# Fitting an antibody to the helical face of an anti-sigma factor antagonist

The surface covered by this antibody was mostly helical: a patch of leucine, isoleucine and valine side chains with polar and charged residues alongside. It belonged to an anti-sigma factor antagonist from Cytophagales. All structures and binding effects described here were predicted by computer, and none was measured at the bench.

Target sequence: MKITQQSTESTLTLSLDGELDASSSVLLDTELSKPEILNNQKVLIDCRQLNYISSAGLGVFISHLQTFQDAGVKLVFFNMQDKVHNVFEILGLDSLMTIVPSEVEAVAV

Starting antibody Fv: VH: QITLKESGPTLVKPTQTLTLTCTFSGFSATDGNVAISWIRQPPGKALEWLASILLIDVKNYNPSLKSRLTVTKDTSKNQVVLTMTNMDPVDTATYYCARSDLFYFDYWGQGTLVTVSS VL: DIQMTQSPSSLSTSVGDRVTITCRASQDIDDFLAWYQQKPGKAPKLLIYDADTLESGVASRFSGSGSGTDFTFTISSLQPEDVATYFCQQYYSKVRTFGQGTKLEIK

Structure prediction before any mutation:
């Protein structure tokens, strides 16, 4: 899995390409654990090329939710493929996470 | 080593409320990718999923039974509690708690048979 | 609810034989399917998830295949310890449902 990033003054976008599994989740956890990530107002997760998510991968996002909320940093997912979005829905996690269809909507959050 | 164990009454009268406790060990009660689920198996019949609780306090219920079910957790005791109201003889089953890693159940307790009769 | 129909309901065969069990979903469930083994008087044990992925520590004689509505579980060479009931489970929807099971016995 590859993670690329783009920054503006107050927004960081992480683009996920490939499969988020137990081995690749370490890469994502490392990025989300960097102290400077909390200097953003928003962290956007571009899921357009995210083809698969395991429990370990989902757990990385879950483990950071409280830290982002405490810092006032919005975590927003967009461009989810139907199969990946279904994973969030069957676990009931769509009530805890901000998931929107498009980048335009993610930026507006 | 991951373990789960069900505890509670083995005999319940019709209309009474069943309370079952799942005590687990070998994994974190705060692990965001873990759910504890309740599944039952009537004698000679298929398994039926009842409820799940993610350890981050997200609860999911079987809609056919939702009005009768409550699931709660106590992370300090590594326990999940199922309450099922208005028990009927058709609810006689072996009740399991199981850990799930998202969607499927990778570790199961031994199960406890609950008989509902007068 | 998504209905899971297994075939056959029971099977009796010899040690060393190839065993095939099928599971059909009432709708497309992609690859969101698990297979379990339940020995008499015991809790279920997960064998296969995502239709074809073997759980850690499970013997390589077990395999799964399929997607959509039709799924197959195979034991390549039956062993005496494989006497059990086998069943599928879908997790495409919140309401997880299970097949009725296939009871496997040795002649």
């Amino acid at each position: 899995m590859k993670i690329t990033q783009q920054s503006t003054e107050s927004t960081l976008t992480l683009s996920l390409d490939g499969e988020l599994d137990a081995s690749s989740s370490v890469l994502l956890d490392t990025e989300l654990s960097k102290p400077e990530i909390l200097n953003n107002q928003k962290v956007l997760i571009d899921c357009r090329q995210l083809n698969y998510i395991s429990s370990a991968g989902l757990g990385v996002f879950i483990s950071h939710l409280q830290t982002f909320q405490d810092a006032g940093v919005k975590l927003v997912f967009f461009n989810m493929q139907d199969k990946v979005h279904n994973v969030f829905e069957i676990l009931g996690l769509d009530s805890l996470m901000t998931i929107v269809p498009s980048e335009v909507e993610a930026v507006a959050v | 080593q991951i373990t789960l164990k069900e505890s509670g009454p083995t005999l319940v009268k019709p209309t009474q409320t069943l309370t079952l406790t799942c005590t687990f060990s070998g994994f974190s009660a705060t692990d965001g990718n873990v759910a504890i689920s309740w599944i039952r198996q009537p004698p000679g019949k298929a398994l039926e999923w009842l409820a799940s609780i993610l350890l981050i306090d997200v609860k999911n219920y079987n809609p056919s039974l939702k009005s009768r079910l409550t699931v709660t957790k106590d992370t300090s005791k590594n326990q999940v509690v199922l309450t099922m109201t208005n028990m009927d003889p058709v609810d006689t089953a072996t009740y399991y708690c199981a850990r799930s890693d998202l969607f499927y159940f990778d570790y199961w307790g031994q199960g406890t048979l609950v008989t509902v009769s007068s | 609810d998504i209905q899971m129909t297994q075939s056959p309901s029971s099977l009796s065969t010899s040690v060393g034989d190839r065993v095939t069990i099928t599971c059909r979903a009432s709708q497309d469930i992609d690859d969101f399917l698990a297979w379990y083994q339940q020995k008499p008087g015991k809790a279920p044990k997960l064998l296969i998830y995502d239709a074809d992925t073997l759980e850690s520590g499970v013997a390589s004689r077990f395999s799964g295949s399929g997607s959509g509505t039709d799924f197959t579980f195979t034991i390549s060479s039956l062993q005496p310890e494989d006497v059990a009931t086998y069943f599928c489970q879908q997790y495409y929807s919140k309401v997880r449902t299970f097949g009725q099971g296939t009871k496997l016995e040795i002649k």

Antibody residues carry a VH or VL label and are numbered sequentially along each chain; unlabelled residues belong to the target. Each design was made from, and compared with, the best one so far, called the baseline.

## The VH loops near I62

The first design carried VH G32I, replacing a CDR-H1 glycine that only grazed I62. It ranked level with the baseline. The isoleucine rested against G59, but VH D101 lost its packing and backbone hydrogen bond with S55, so gain and loss may have cancelled.

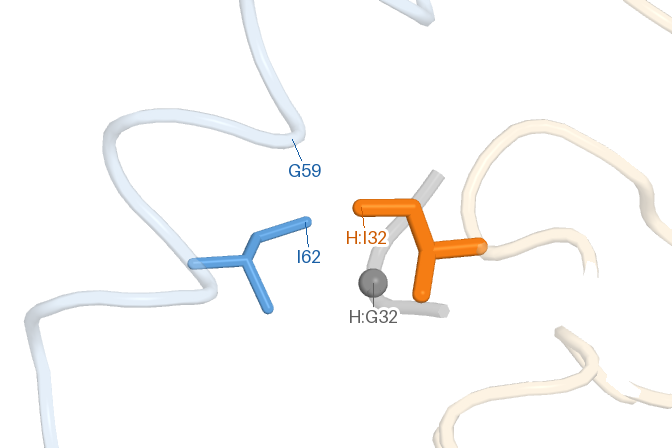
VH G32I beside G59 and I62, with the old side chain in gray, the new one in orange and target residues in blue. Dashes in these pictures mark polar contacts in a single prediction; the text follows the consensus of the predictions, so the two can differ.

Next, VH I56V shortened a CDR-H2 residue lying against I62 and L96, while VL T53S changed one with no stable target contact. Predicted binding was essentially unchanged. Valine kept both contacts and the serine stayed uninvolved, suggesting that neither missing methyl group mattered much.

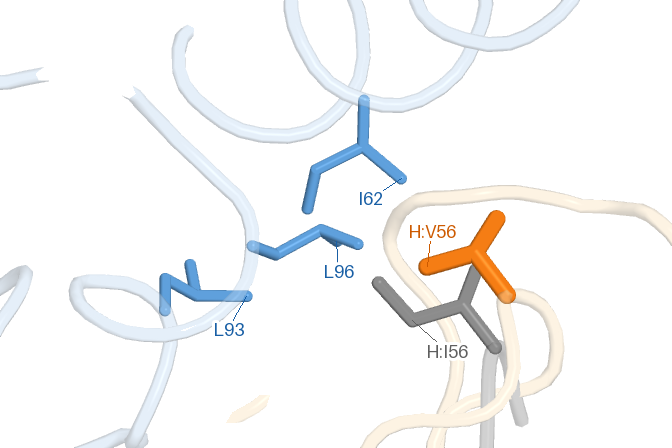
VH I56V with I62, L93 and L96.

VH I56F put a ring at that same position, alongside VL D30E, which lengthened an aspartate touching K83. The pair was predicted to weaken binding. No reliable pose emerged; crowding by the ring was plausible, but either substitution could have been responsible.

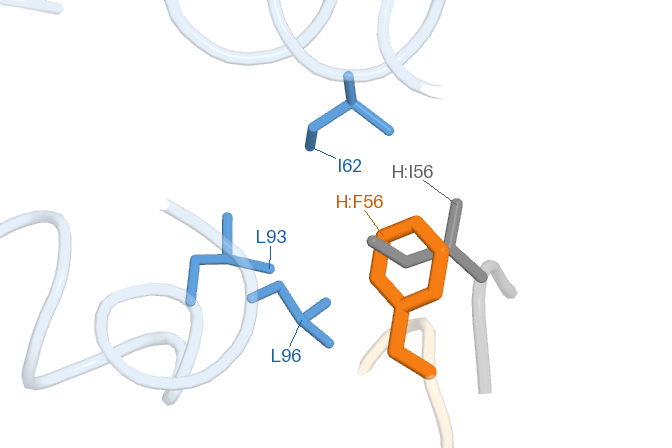
VH I56F with I62, L93 and L96.

## Around I90 and L91

VL K94A trimmed a CDR-L3 lysine that leaned on I90. This design scored below the baseline. Its pose was uncertain, but alanine probably could not replace the nonpolar contact offered by lysine's long hydrocarbon stem.

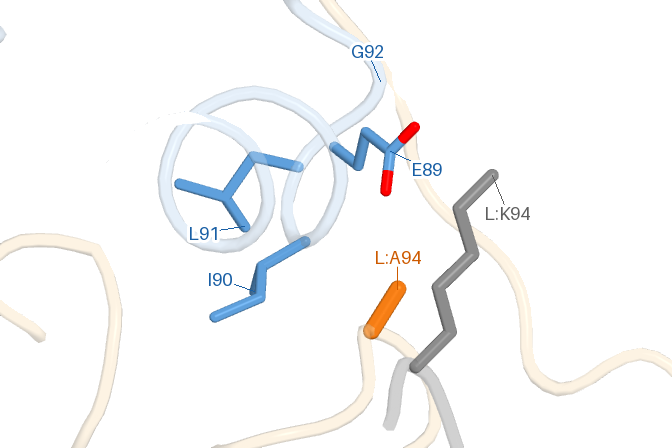
VL K94A near E89, I90, L91 and G92.

In the same loop, VL Y91L replaced a tyrosine that just brushed I90. The substitution was predicted to strengthen binding and entered the baseline. Leucine hardly touched I90 either, but VL R96 gained a hydrogen bond to the I90 backbone, while VH D101 lost its packing against S55. The benefit may have been indirect, with a smaller side chain letting its neighbors settle.

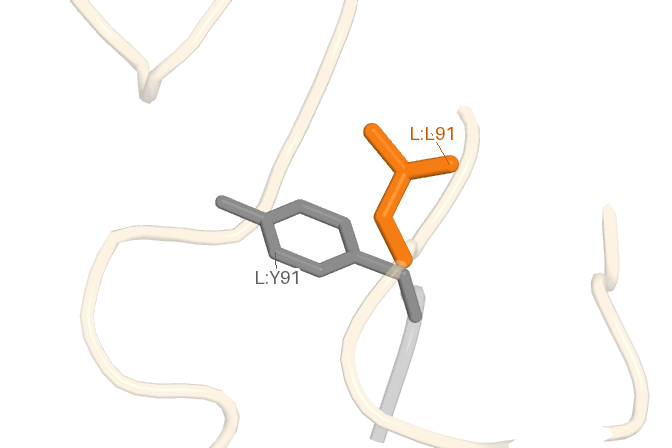
VL Y91L, with no target residue close enough to draw.

VH N60D put a charge on a CDR-H2 residue that hydrogen-bonded to the L91 backbone. The result was a poorer predicted binder, with no dependable pose. Asparagine can donate a hydrogen bond to a backbone carbonyl and aspartate cannot, which may explain the loss.

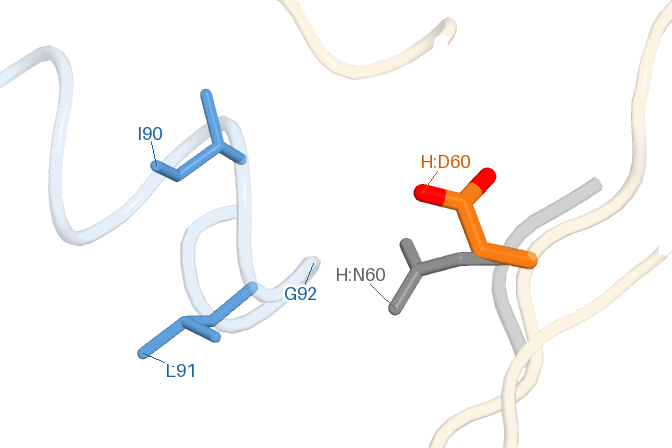
VH N60D near I90, L91 and G92.

Another design combined VH L54N, at a leucine lightly touching L91 and L93, with VL L91I, at the leucine skimming I90. It ranked worse and could not be placed with confidence. Either a polar amide beside the target's leucines or altered branching in CDR-L3 might have been the cause.

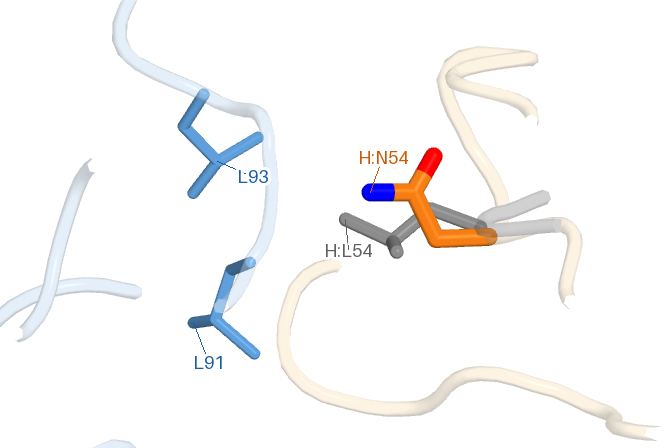
VH L54N beside L91 and L93.

## CDR-H3 and its neighboring loops

VH L102H replaced the CDR-H3 leucine nestled against S55, L58 and L91. It was predicted to destabilize the complex severely. There was no trustworthy pose to inspect, but a polar ring was probably a poor partner for the target's leucines.

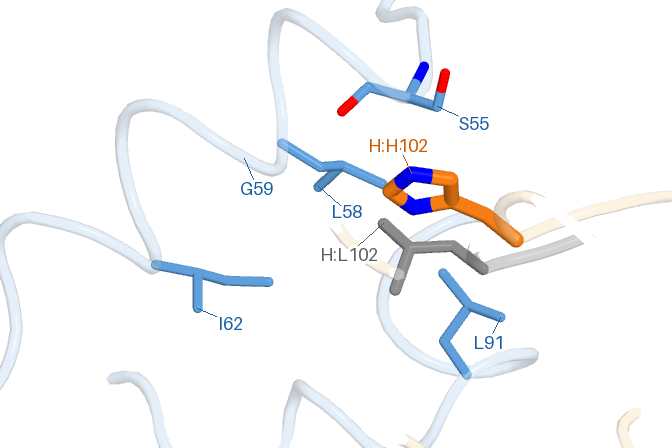
VH L102H among S55, L58, G59, I62 and L91.

VL S93M lengthened a serine in marginal contact with I90. The ranking hardly moved. Methionine made the same glancing contact, so its extra length apparently went unused.

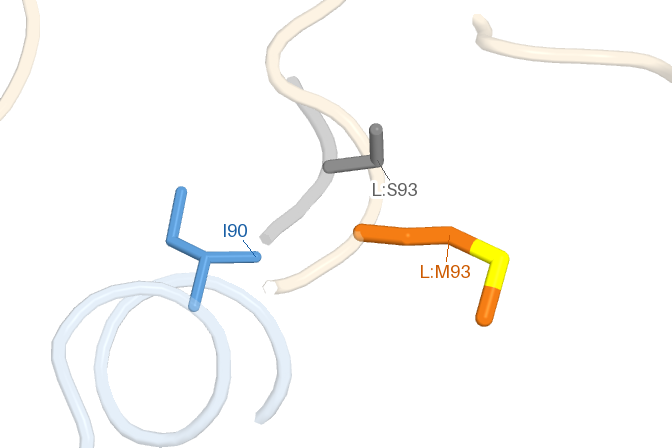
VL S93M near I90.

VH L102F and VH F103Y were tried together. The leucine had touched S55, L58 and L91, and the phenylalanine S55, V87 and L91. This design scored below the baseline. VH F102 kept only S55, while VH Y103 met V87 and I90. Losing contact with the target's leucines was a likely cost, though it could not be assigned to one substitution.

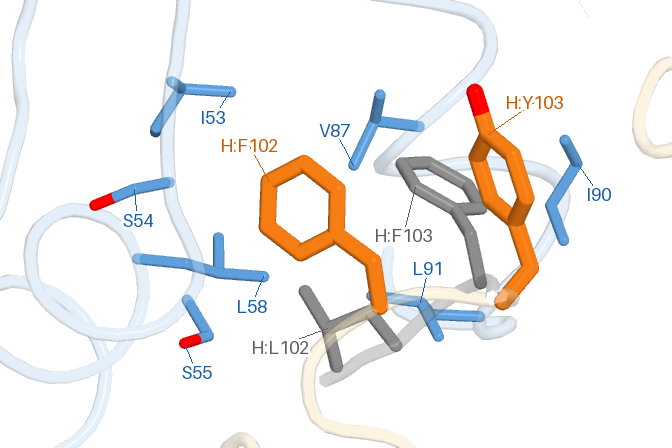
VH L102F and VH F103Y near S55, L58, V87, I90 and L91, with the old binder laid onto the new pose.

VH G32L revisited the glycine that grazed I62. It made no appreciable difference to predicted binding. Leucine did settle against I62, but as with isoleucine, extra contact from this position seemed to be worth little.

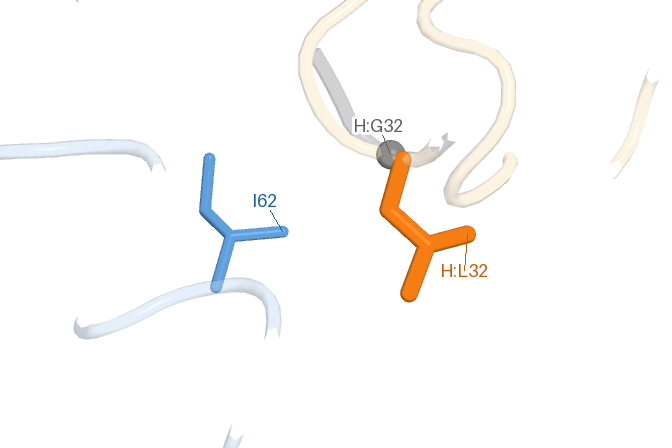
VH G32L beside I62.

VH L102I and VH F103L again changed the pair covering S55, L58, V87 and L91. The design roughly tied with the baseline, which was retained. VH I102 touched S54 and S55, and VH L103 touched I90. Elsewhere, VH L54 gained packing with L91 and VH D101 a hydrogen bond to S55, perhaps offsetting losses that included the bond from VL R96 to I90.

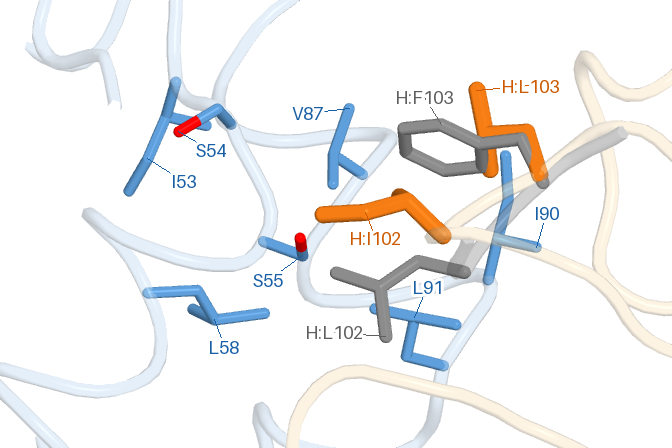
VH L102I and VH F103L near S54, S55, V87, I90 and L91, with the old binder laid onto the new pose.

VH L102Y, at the leucine contacting S55, L58 and L91, came with VL F32L, at a phenylalanine that then had no consistent contact. Together they were predicted to weaken binding. Yet tyrosine kept the old partners, added S54 and V87, and hydrogen-bonded to the I53 backbone, while VL L32 brushed N86. The contacts did not explain the result.

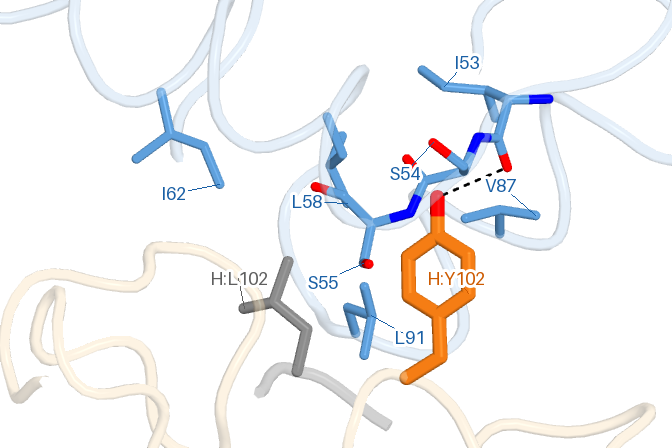
VH L102Y with I53, S54, S55, L58, V87 and L91.

## CDR-L1 beside K83

VL D30T replaced an aspartate that by now only skimmed K83. It ranked worse than the baseline. Threonine made no lasting contact, and removing the negative charge may have cost an attraction to the lysine. The earlier glutamate had kept that charge, but its effect was entangled with VH I56F.

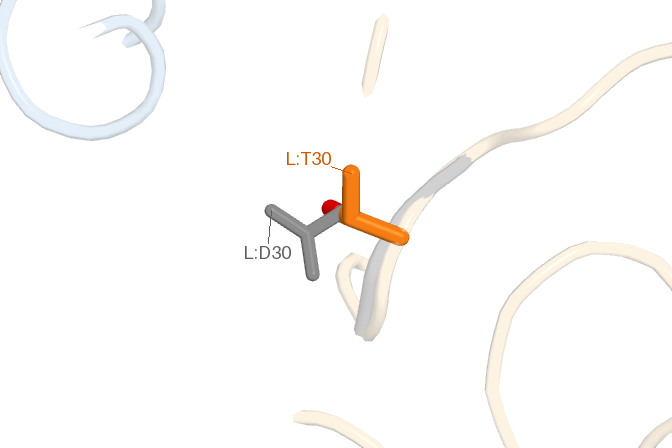
VL D30T, with the old binder laid onto the new pose and no target residue close enough to draw.

## The loops facing L58, I90 and L91

In CDR-H1, VH N33V replaced an asparagine lightly touching G59 and I62, and VH A35Q an alanine without regular target contact. The pair was predicted to stabilize the complex and was carried forward. Valine lay against S55 and L58, and glutamine reached L91. VH L54 also gained L91, VH D101 hydrogen-bonded to S55 and VL F32 met N86, although VH L102 let go of L58 and L91. Sharing those leucines among more loops may have helped, but neither substitution was tested alone.

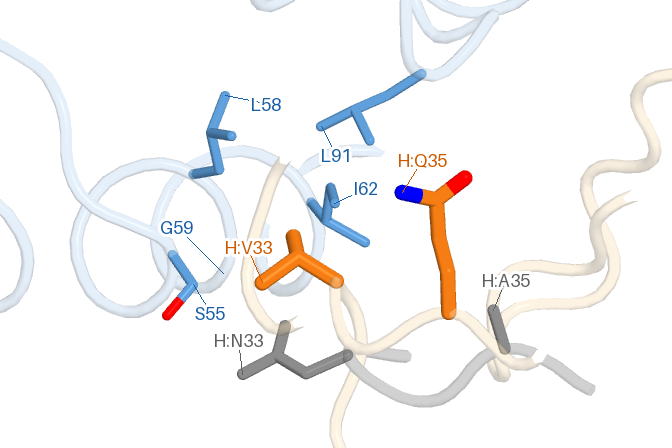
VH N33V and VH A35Q with S55, L58, G59, I62 and L91.

VH F103I exchanged the ring then resting on V87 and I90 for a smaller, branched side chain. This was a better predicted binder and became the baseline. Isoleucine held on to I90 while VH L102 picked up V87, suggesting that removing the ring gave its neighbor room.

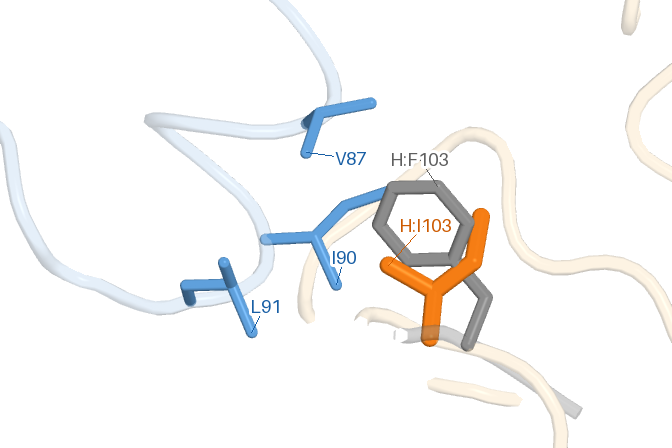
VH F103I with V87, I90 and L91.

VH V33N and VH Q35A restored the original residues where valine touched L58 and glutamine touched L91. The design ranked far worse. Asparagine contacted S55 and L58 and hydrogen-bonded to both the side chain and backbone of S55, but alanine fell short of the target and VH L102 lost V87. The new bonds apparently did not repay the lost packing and the cost of taking an amide out of water.

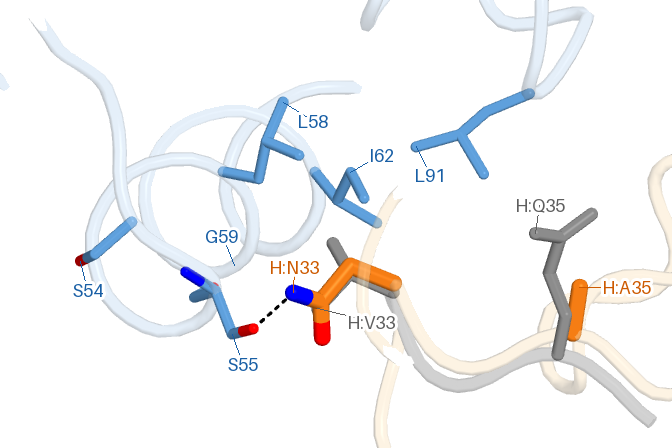
VH V33N and VH Q35A near S55, L58 and L91.

VL V95P changed a CDR-L3 residue with no persistent contact, and VL R96Q replaced the arginine bonded to the I90 backbone. The design scored above the baseline and took its place. Proline stayed off the target, glutamine lay against I90, and VL K94 traded packing with E89 for a hydrogen bond to its backbone. VL F32 lost contact with I90. Proline may have steadied the loop, or glutamine may have fitted better; their effects were not separated.

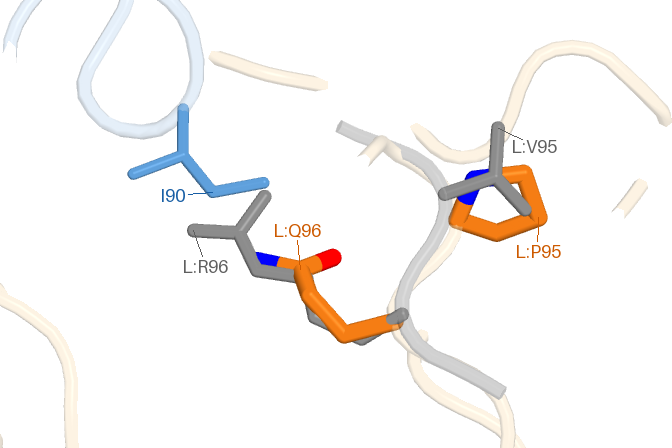
VL V95P and VL R96Q near I90.

## The whole interface

That last design was the best overall and ranked far better than the start, with a confidently predicted interface. It carried VH N33V, VH A35Q, VH F103I, VL Y91L, VL V95P and VL R96Q.

Final sequences: VH: QITLKESGPTLVKPTQTLTLTCTFSGFSATDGVVQISWIRQPPGKALEWLASILLIDVKNYNPSLKSRLTVTKDTSKNQVVLTMTNMDPVDTATYYCARSDLIYFDYWGQGTLVTVSS VL: DIQMTQSPSSLSTSVGDRVTITCRASQDIDDFLAWYQQKPGKAPKLLIYDADTLESGVASRFSGSGSGTDFTFTISSLQPEDVATYFCQQLYSKPQTFGQGTKLEIK

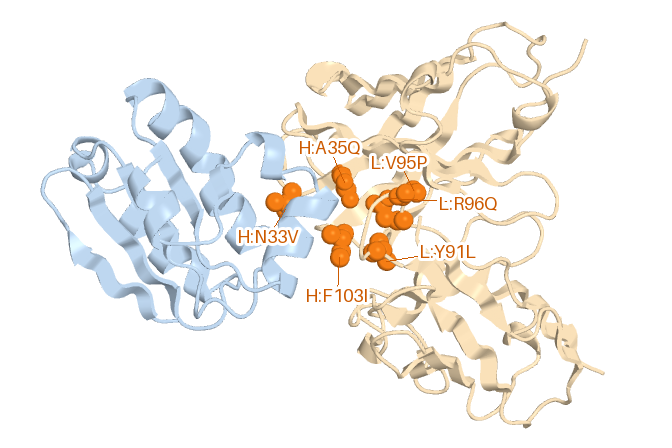
The final complex, with the target in pale blue, the binder in pale orange and side chains that differ from the start as orange spheres.

## What this surface wanted

The predictions favored medium-sized aliphatic side chains over the nonpolar patch: VH V33 on L58, VH L54 on L91 and L93, VH I56 (or valine) on I62, and VH L102 and VH I103 across V87, I90 and L91. They also favored leucine at VL 91, VH Q35 paired with VH V33, and VL P95 paired with VL Q96, although not all of these ended in firm contact with the target.

Around that core, the favored design placed VH D101 in a hydrogen bond with S55, VH N60 with the L91 backbone, VL K94 with the E89 backbone, and the VL Y92 backbone with N86. Acidic VL D30 and VL D31 faced K83, the latter forming a salt bridge, while VL F32 covered K83, N86 and V87.

The predictions argued against histidine at VH 102, aspartate at VH 60, alanine at VL 94, threonine at VL 30, and returning VH 33 and VH 35 to asparagine and alanine. Less certainly, because other substitutions came with them, they disfavored large rings at VH 56 or VH 102 and a polar residue at VH 54. On the whole, they favored a snug aliphatic core with its polar partners preserved over simply adding bulk or hydrogen bonds.